Interviewer: How does a binder grip a surface where greasy side chains sit among polar ones and exposed backbone, so that shedding water leaves hydrogen bonds to be replaced? That is the problem at this site on a Vibrio peptidase S24/S26A/S26B/S26C domain-containing protein.

The target sequence is MNDLEAFAKITNTDLLWIITGQNYTQANWLTPNQSIEICRDNSMTPTFTELTPVIIETIKTEQPIHNGVYCIGVTQGIAFRRLQWDEERQGFWLRCDNLHFEPQFSQAPNVIGKVVGAVMPVL

The starting nanobody is QVQLVESGGGLVQAGGSLRLSCGASGTSFTPNAMGWYRQASGKQRELVASINNLGRTNYADSVKGRFTISRDNAKNTVYLQMNSLKPEDTAVYYCKAELFSPYEIYEYWGQGTQVTVSS

In silico complex, binder last:
Amino acid sequence: MNDLEAFAKITNTDLLWIITGQNYTQANWLTPNQSIEICRDNSMTPTFTELTPVIIETIKTEQPIHNGVYCIGVTQGIAFRRLQWDEERQGFWLRCDNLHFEPQFSQAPNVIGKVVGAVMPVL
Amino acid sequence: QVQLVESGGGLVQAGGSLRLSCGASGTSFTPNAMGWYRQASGKQRELVASINNLGRTNYADSVKGRFTISRDNAKNTVYLQMNSLKPEDTAVYYCKAELFSPYEIYEYWGQGTQVTVSS
């Protein structure tokens, strides 16, 4: 197993500590509706890069989804996508800010929360 | 292989009701979203209603207040209760399921069930 594969099995808590030197699992500056998820690929470059801690705010089922960046549920975890409403098709384009990724479309995207910020370490 | 099987279609008079059901087969299939689409003769297939695994729903404007989508996650079954049916609701109704992977959305479609609303 190479170092990258071993690193990919590390929990979010471990990664936050490695990246920032801080434990963000119960950060006192987050509201109760907010949590941190780590972006684990380059799909949202340049908006945020791989291993960026991303602050999400949970979206309740009755809340409308507006254009913006969201955390969505996938079969083996989460992903980050820019959602854009398409009035003609009555659904959302799910776009990666990295233009090497093709957009996807869904009328019922599996939205977990809205991205409200990111934590960038400064060295 | 995932198979979607629709049932509940048929002939009904205007003002009547029908309940469509769609079941998914397969021991490991848990779709992230399910929904109903319809295609009238000579028209493009359009969304009628959708529901994701967190309970978020979406309805076409033409059916709001008349149709209700629901799902039974334990059975991987989605339902469409259609009330106050109109002749313009006549179409083939298709069940759709979506499975979200990190880089693709896989779509699964049923074969369709005919709904005919007579005047």
């Amino acid at each position: 197993m190479n170092d990258l594969e071993a690193f990919a099995k590390i929990t979010n808590t471990d990664l936050l500590w490695i990246i920032t030197g801080q434990n963000y699992t119960q950060a006192n500056w987050l509201t109760p509706n907010q949590s941190i998820e780590i972006c684990r690929d380059n799909s949202m470059t340049p908006t945020f890069t791989e291993l960026t801690p991303v602050i999400i705010e949970t979206i309740k089922t009755e809340q409308p989804i507006h254009n913006g960046v969201y955390c969505i549920g996938v079969t083996q975890g989460i992903a980050f996508r820019r959602l854009q409403w398409d009035e003609e098709r009555q659904g959302f384009w799910l776009r990666c800010d990295n233009l090497h990724f093709e957009p996807q479309f869904s009328q019922a995207p599996n939205v977990i929360g809205k991205v409200v910020g990111a934590v960038m370490p400064v060295l | 292989q995932v198979q979607l099987v629709e049932s509940g279609g048929g002939l009904v008079q205007a003002g009547g009701s029908l309940r469509l059901s769609c079941g998914a087969s397969g021991t490991s299939f848990t779709p992230n979203a399910m929904g109903w689409y319809r295609q009238a003769s000579g028209k493009q297939r359009e969304l009628v209603a959708s529901i994701n695994n967190l309970g978020r729903t979406n309805y076409a404007d033409s059916v709001k207040g008349r149709f209700t989508i629901s799902r039974d996650n334990a059975k991987n079954t989605v339902y469409l209760q259609m009330n106050s049916l109109k002749p313009e609701d006549t179409a083939v109704y298709y069940c759709k399921a979506e499975l979200f992977s990190p880089y693709e959305i896989y779509e699964y479609w049923g074969q369709g069930t005919q709904v005919t609303v007579s005047s």

Designer: Every structure and outcome here is a computed prediction, and none comes from an assay. Numbering runs sequentially along each chain, without an antibody scheme. The binder's CDR3 lies against the target's Val74, Thr75 and the strand from Gln104 to Ser106, while CDR2 meets the loops around the target's Thr61 and Asn110.

Interviewer: With N53I in CDR2 and F100M in CDR3, how does the candidate compare with the start?

Designer: It is predicted to bind comparably, so the start remains the incumbent. Ile53 rests against the target's Asn110, which Asn53 only grazes. Met100 keeps the contact with target Val74 and the backbone hydrogen bond with Thr75, but trades Ser106 and Pro109 for Leu94. The aromatic ring appears dispensable.

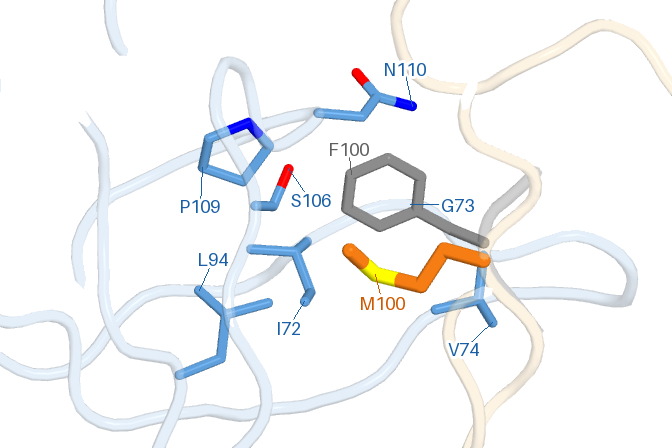
F100M is shown near target Val74, Leu94 and Pro109, with the old side chain gray, the new one orange and target residues blue. In every panel, a dashed line is a polar contact in that particular model; the text counts only contacts that most of the models share.

Interviewer: How would you assess N52R, in CDR2?

Designer: It probably underperforms the incumbent by a wide margin. The binder's Asn52 hydrogen-bonds to the backbone of target Pro109, whereas the arginine candidate has no reliable placement. I infer that a short amide fits where a long, charged chain cannot.

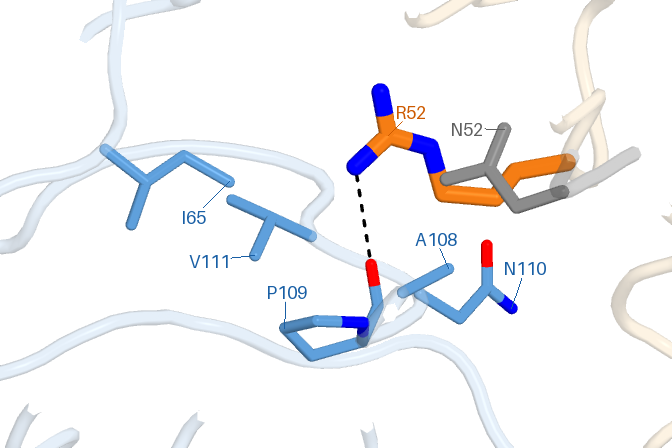
N52R is shown with target Ala108, Pro109 and Asn110.

Interviewer: Would N53S with L54A hold the target more firmly?

Designer: No, about as firmly in the prediction, and neither edit stays. Ser53 gains a hydrogen bond to target Asn110. Leu54 only brushes the target's Thr61, Asn110 and Val111, and Ala54 brushes just Thr61, so trimming it probably sacrifices little.

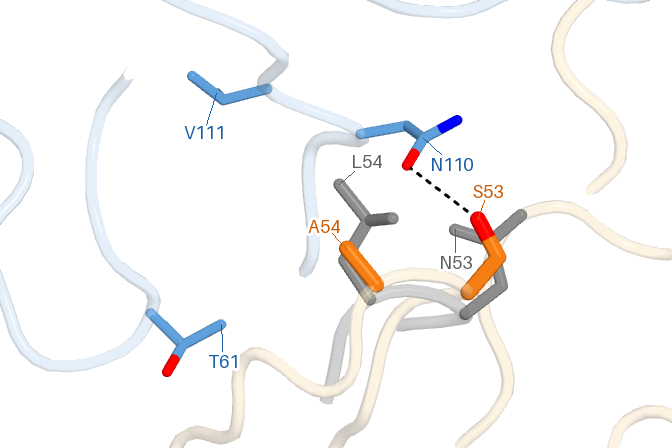
N53S and L54A are shown with target Thr61, Asn110 and Val111.

Interviewer: How does S50T with F100N compare?

Designer: It is predicted to bind better and becomes the incumbent. Thr50, in CDR2, has an extra methyl group and settles against target Ala108, which serine hardly reaches. Asn100 gives up the target's Ser106 and Pro109 but keeps Val74, and its backbone bonds more extensively with Thr75. The binder's framework Leu47 loses contact with target Gln107. Snugger packing or better backbone pairing could explain the gain, but neither edit is isolated.

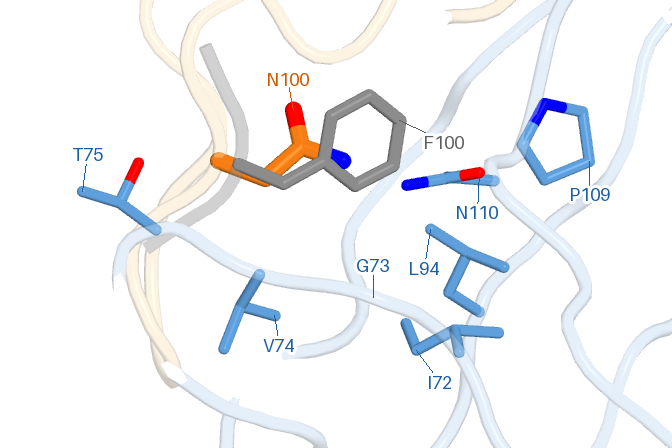
F100N is shown with target Gly73, Val74 and Thr75.

Interviewer: What is your assessment of E98D and I105L, both in CDR3?

Designer: The candidate probably falls far below the incumbent. The binder's Glu98 hydrogen-bonds to target Ser106, and Ile105 lies against target Gln104. After the edits, no convincing pose emerges. Aspartate has a shorter reach and leucine branches at a different carbon, so either seemingly mild edit might upset the fit.

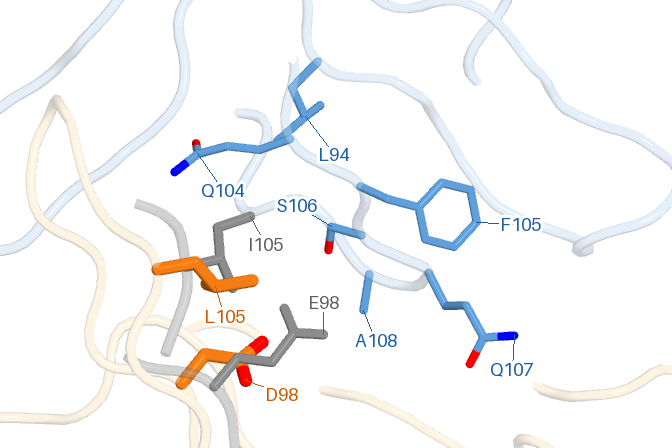
E98D and I105L are shown with target Gln104, Phe105 and Ser106.

Interviewer: Would N32L in CDR1, together with L54I, tighten the hold?

Designer: No, the modelled hold is about the same, and the incumbent stays. Asn32 only skims the target, and Leu32 makes no lasting contact. Leu54, which in this incumbent lies on the target's Asn110 and Ile112, gives way to an isoleucine on Thr61. The binder's Asn53 loses its side-chain bond to Asn110, but the backbones of Pro31 and Asn53 bond there instead, perhaps compensating.

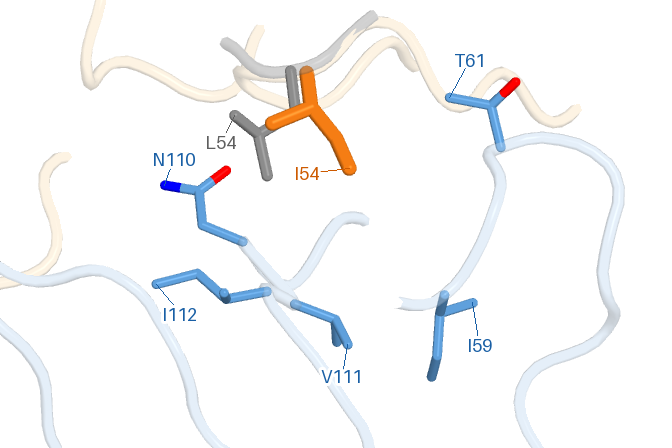
L54I is shown with target Thr61, Asn110 and Ile112.

Interviewer: How does the binder fare with F29R in CDR1 and R56Q in CDR2?

Designer: It is predicted to bind far worse. Arg56 hydrogen-bonds to the target backbone at Lys60, Thr61 and Gln63 and lies against Thr61 and Ile65. Gln56 keeps the Thr61 packing and bonds to Val111's backbone instead. Arg29 retains Phe29's contact with target Thr75 but loses Gln76. I suspect the loss of Arg56, whose guanidinium can serve several backbone carbonyls at once, though the paired edit leaves that unsettled.

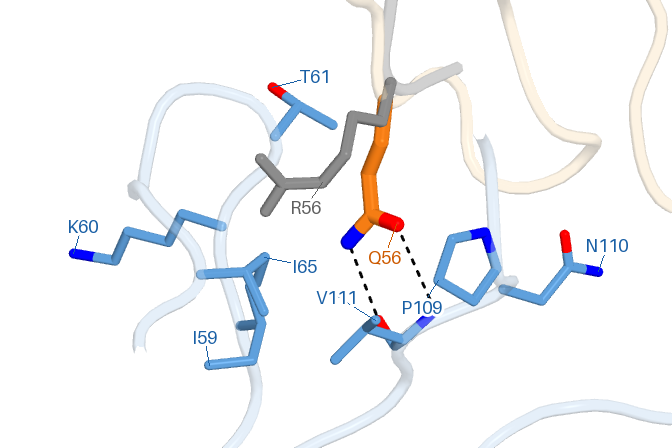
R56Q is shown with target Lys60, Thr61, Ile65 and Val111.

Interviewer: How would you judge G55A with I105E?

Designer: It probably trails the incumbent badly, and its placement is uncertain. The binder's Gly55 scarcely meets target Thr61, but glycine permits backbone turns that alanine resists. Glu105 puts a charge where isoleucine lies against target Gln104. Either could be responsible.

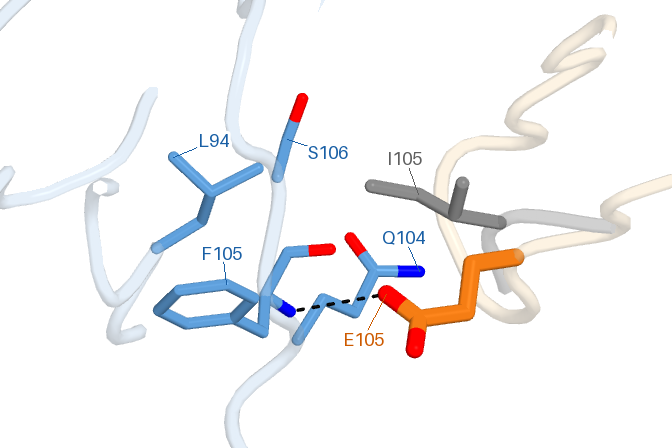
I105E is shown with target Leu94, Gln104 and Ser106.

Interviewer: Would N100S and I105H give a firmer grip?

Designer: No, a much weaker one is predicted. Ser100 preserves the backbone bonds with target Thr75 but loses Val74. His105 still contacts target Gln104 and adds a hydrogen bond to Phe105's backbone. An extra bond is no guarantee: lost packing at 100, or a poorer shape at 105, may outweigh it.

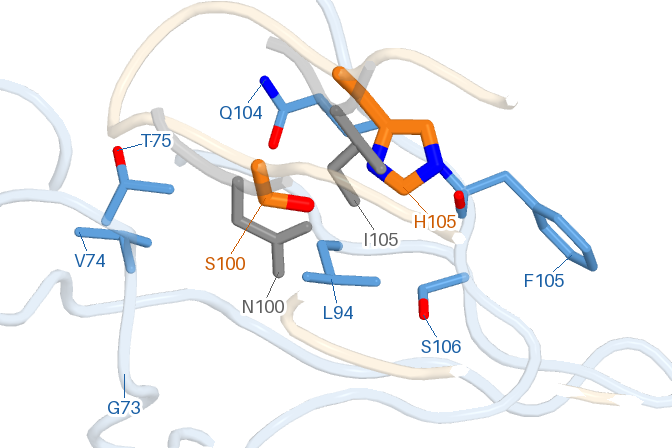
N100S and I105H are shown with target Val74, Thr75, Gln104 and Phe105.

Interviewer: How does P102R, in CDR3, compare with the incumbent?

Designer: It is predicted to bind better and takes over as incumbent. Arg102 keeps proline's contact with target Val74 and its backbone hydrogen bond to Arg81. It adds a salt bridge with target Asp41 and a bond to the backbone of Ile78. This edit stands alone, so the gain is its own, probably because the long chain preserves the packing while delivering a positive charge to an acid.

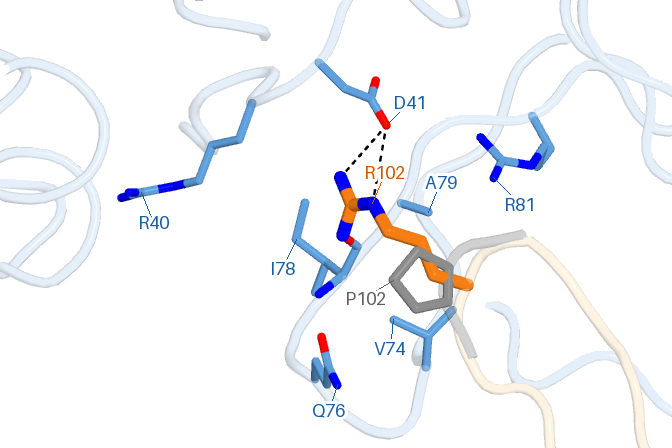
P102R is shown with target Asp41, Val74, Ile78 and Arg81.

Interviewer: What do you make of N53S by itself?

Designer: It probably matches the incumbent and is not kept. Asn53 already hydrogen-bonds to target Asn110. Serine does too, adding a bond from its backbone, while the binder's Asn52 gains contact with Asn110. Those additions bring no evident benefit.

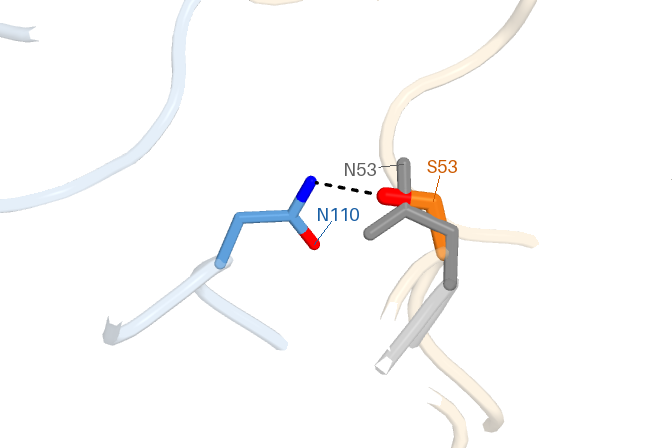
N53S is shown beside target Asn110.

Interviewer: Would A33L, in CDR1, hold on more firmly?

Designer: No, far less firmly, according to the prediction. Ala33 sits against target Ala108, and leucine reaches Gln107 as well. But the binder's Leu54 loses target Ile112, and Arg102 loses Val74. The extra bulk seems to act as a wedge, easing other loops off the surface.

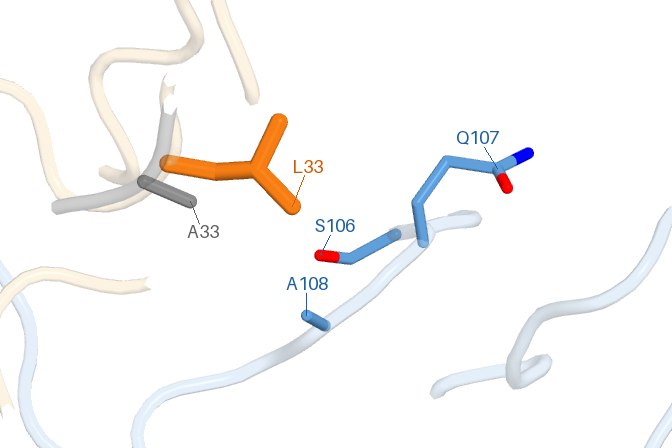
A33L is shown with target Ser106, Gln107 and Ala108.

Interviewer: How does N53Y with L54H compare?

Designer: Predicted binding is comparable, so the incumbent stands. Tyr53 bonds to target Asn110 through its backbone rather than its side chain. His54 makes only glancing contacts, giving up leucine's packing on Asn110 and Ile112. Elsewhere, the binder's Glu98 gains a bond to target Gln107's backbone and Ile105 reaches Ser106, while Arg102 loses Val74. These shifts may cancel.

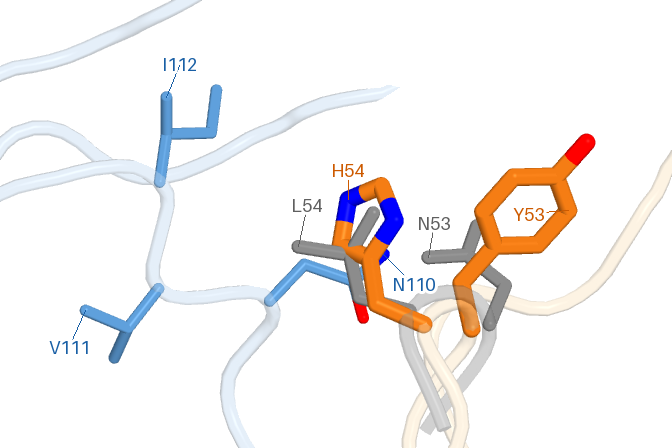
N53Y and L54H are shown with target Asn110, Val111 and Ile112.

Interviewer: What is your verdict on A33R with R56I?

Designer: It probably does far worse than the incumbent, with no dependable pose. Arginine at 33 brings bulk to the close contact with target Ala108, and isoleucine at 56 has no side-chain donors for the target backbone around Thr61. Both are plausible liabilities.

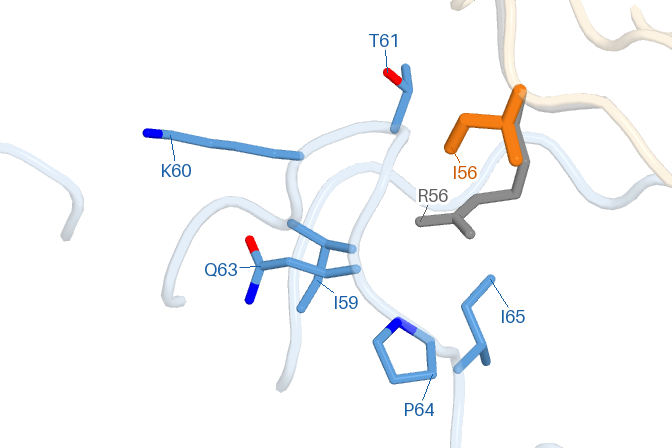
R56I is shown with target Lys60, Thr61 and Gln63, with the variant laid onto the earlier design's pose.

Interviewer: Would A33R hold more firmly if paired with T50S?

Designer: No, it is expected to hold much less firmly than the incumbent, and again the pose is unresolved. The binder's Ala33 and Thr50 both rest on target Ala108. Serine at 50 is compatible with a defined pose in the starting design, so I suspect crowding by arginine, consistent with leucine's result at 33.

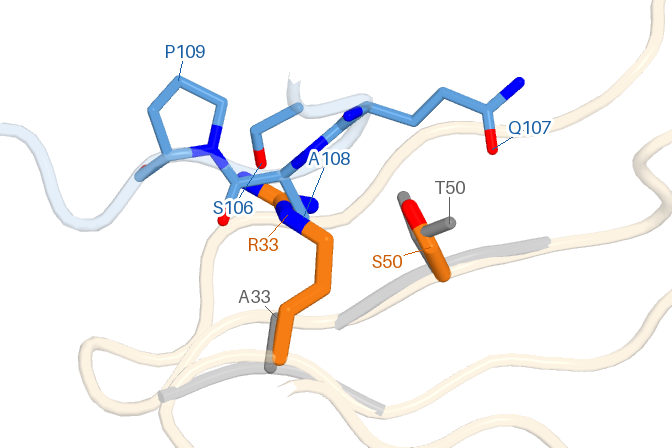
A33R and T50S are shown with target Gln107 and Ala108, with the variant laid onto the earlier design's pose.

Interviewer: How does the candidate with L54Y and L99I compare?

Designer: It is predicted to bind better and becomes the incumbent. Tyr54 covers the target's Asn110 and Ile112, as leucine does, while Ile99 in CDR3 loosens its contact with Thr75. The binder's Phe29 gains packing on target Thr75 and Asn32 on Asn110, while Tyr37 loses packing on Gln107. A broader ring or a resettled CDR1 may help, but the contacts don't reveal which edit matters.

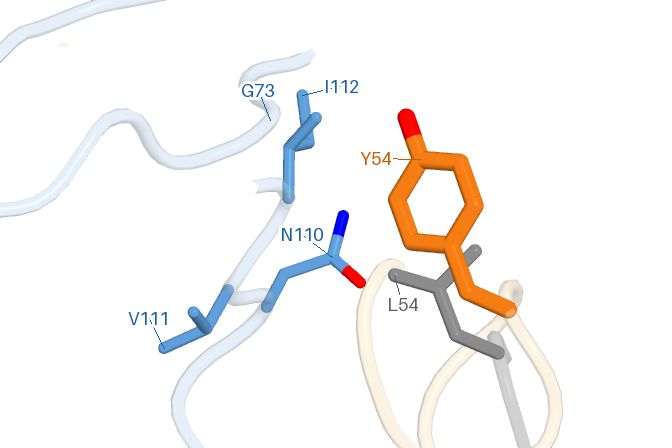
L54Y is shown with target Asn110, Val111 and Ile112.

Interviewer: Which design comes out best overall?

Designer: The one carrying S50T, L54Y, L99I, F100N and P102R. It is predicted to bind far better than the start, with a confidently modelled interface.

Its sequence is QVQLVESGGGLVQAGGSLRLSCGASGTSFTPNAMGWYRQASGKQRELVATINNYGRTNYADSVKGRFTISRDNAKNTVYLQMNSLKPEDTAVYYCKAEINSRYEIYEYWGQGTQVTVSS

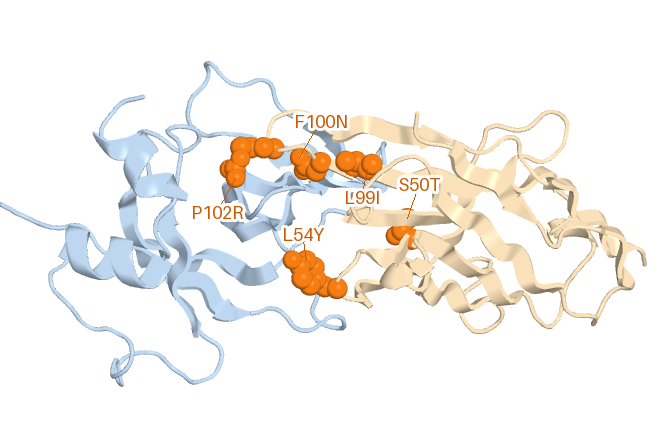
The final complex has the target in pale blue, the binder in pale orange and side chains that differ from the start as orange spheres.

Interviewer: So what does this target want from a binder?

Designer: The predictions favor polar side chains that reach specific partners. The clearest cases are the binder's Arg102, paired with target Asp41, and its short Asn52, bonded to Pro109's backbone. They also favor retaining Arg56 against the target backbone around Thr61, Glu98 at Ser106 and Ile105 on Gln104, although those are only replaced alongside other edits. The binder's Tyr37 and Tyr103, never varied, bond to target Gln107 and Asp41.

Around target Ala108, the preference is for compact binder residues, Ala33 and Thr50. Binder position 100 pairs its backbone with target Thr75, and the best design has asparagine there. Position 53 is permissive, and 54 accepts several shapes, with tyrosine over target Ile112 in the best design.

The predictions argue against bulk at 33, arginine at 52, and counting on an added hydrogen bond or contact when it comes at the expense of the existing fit.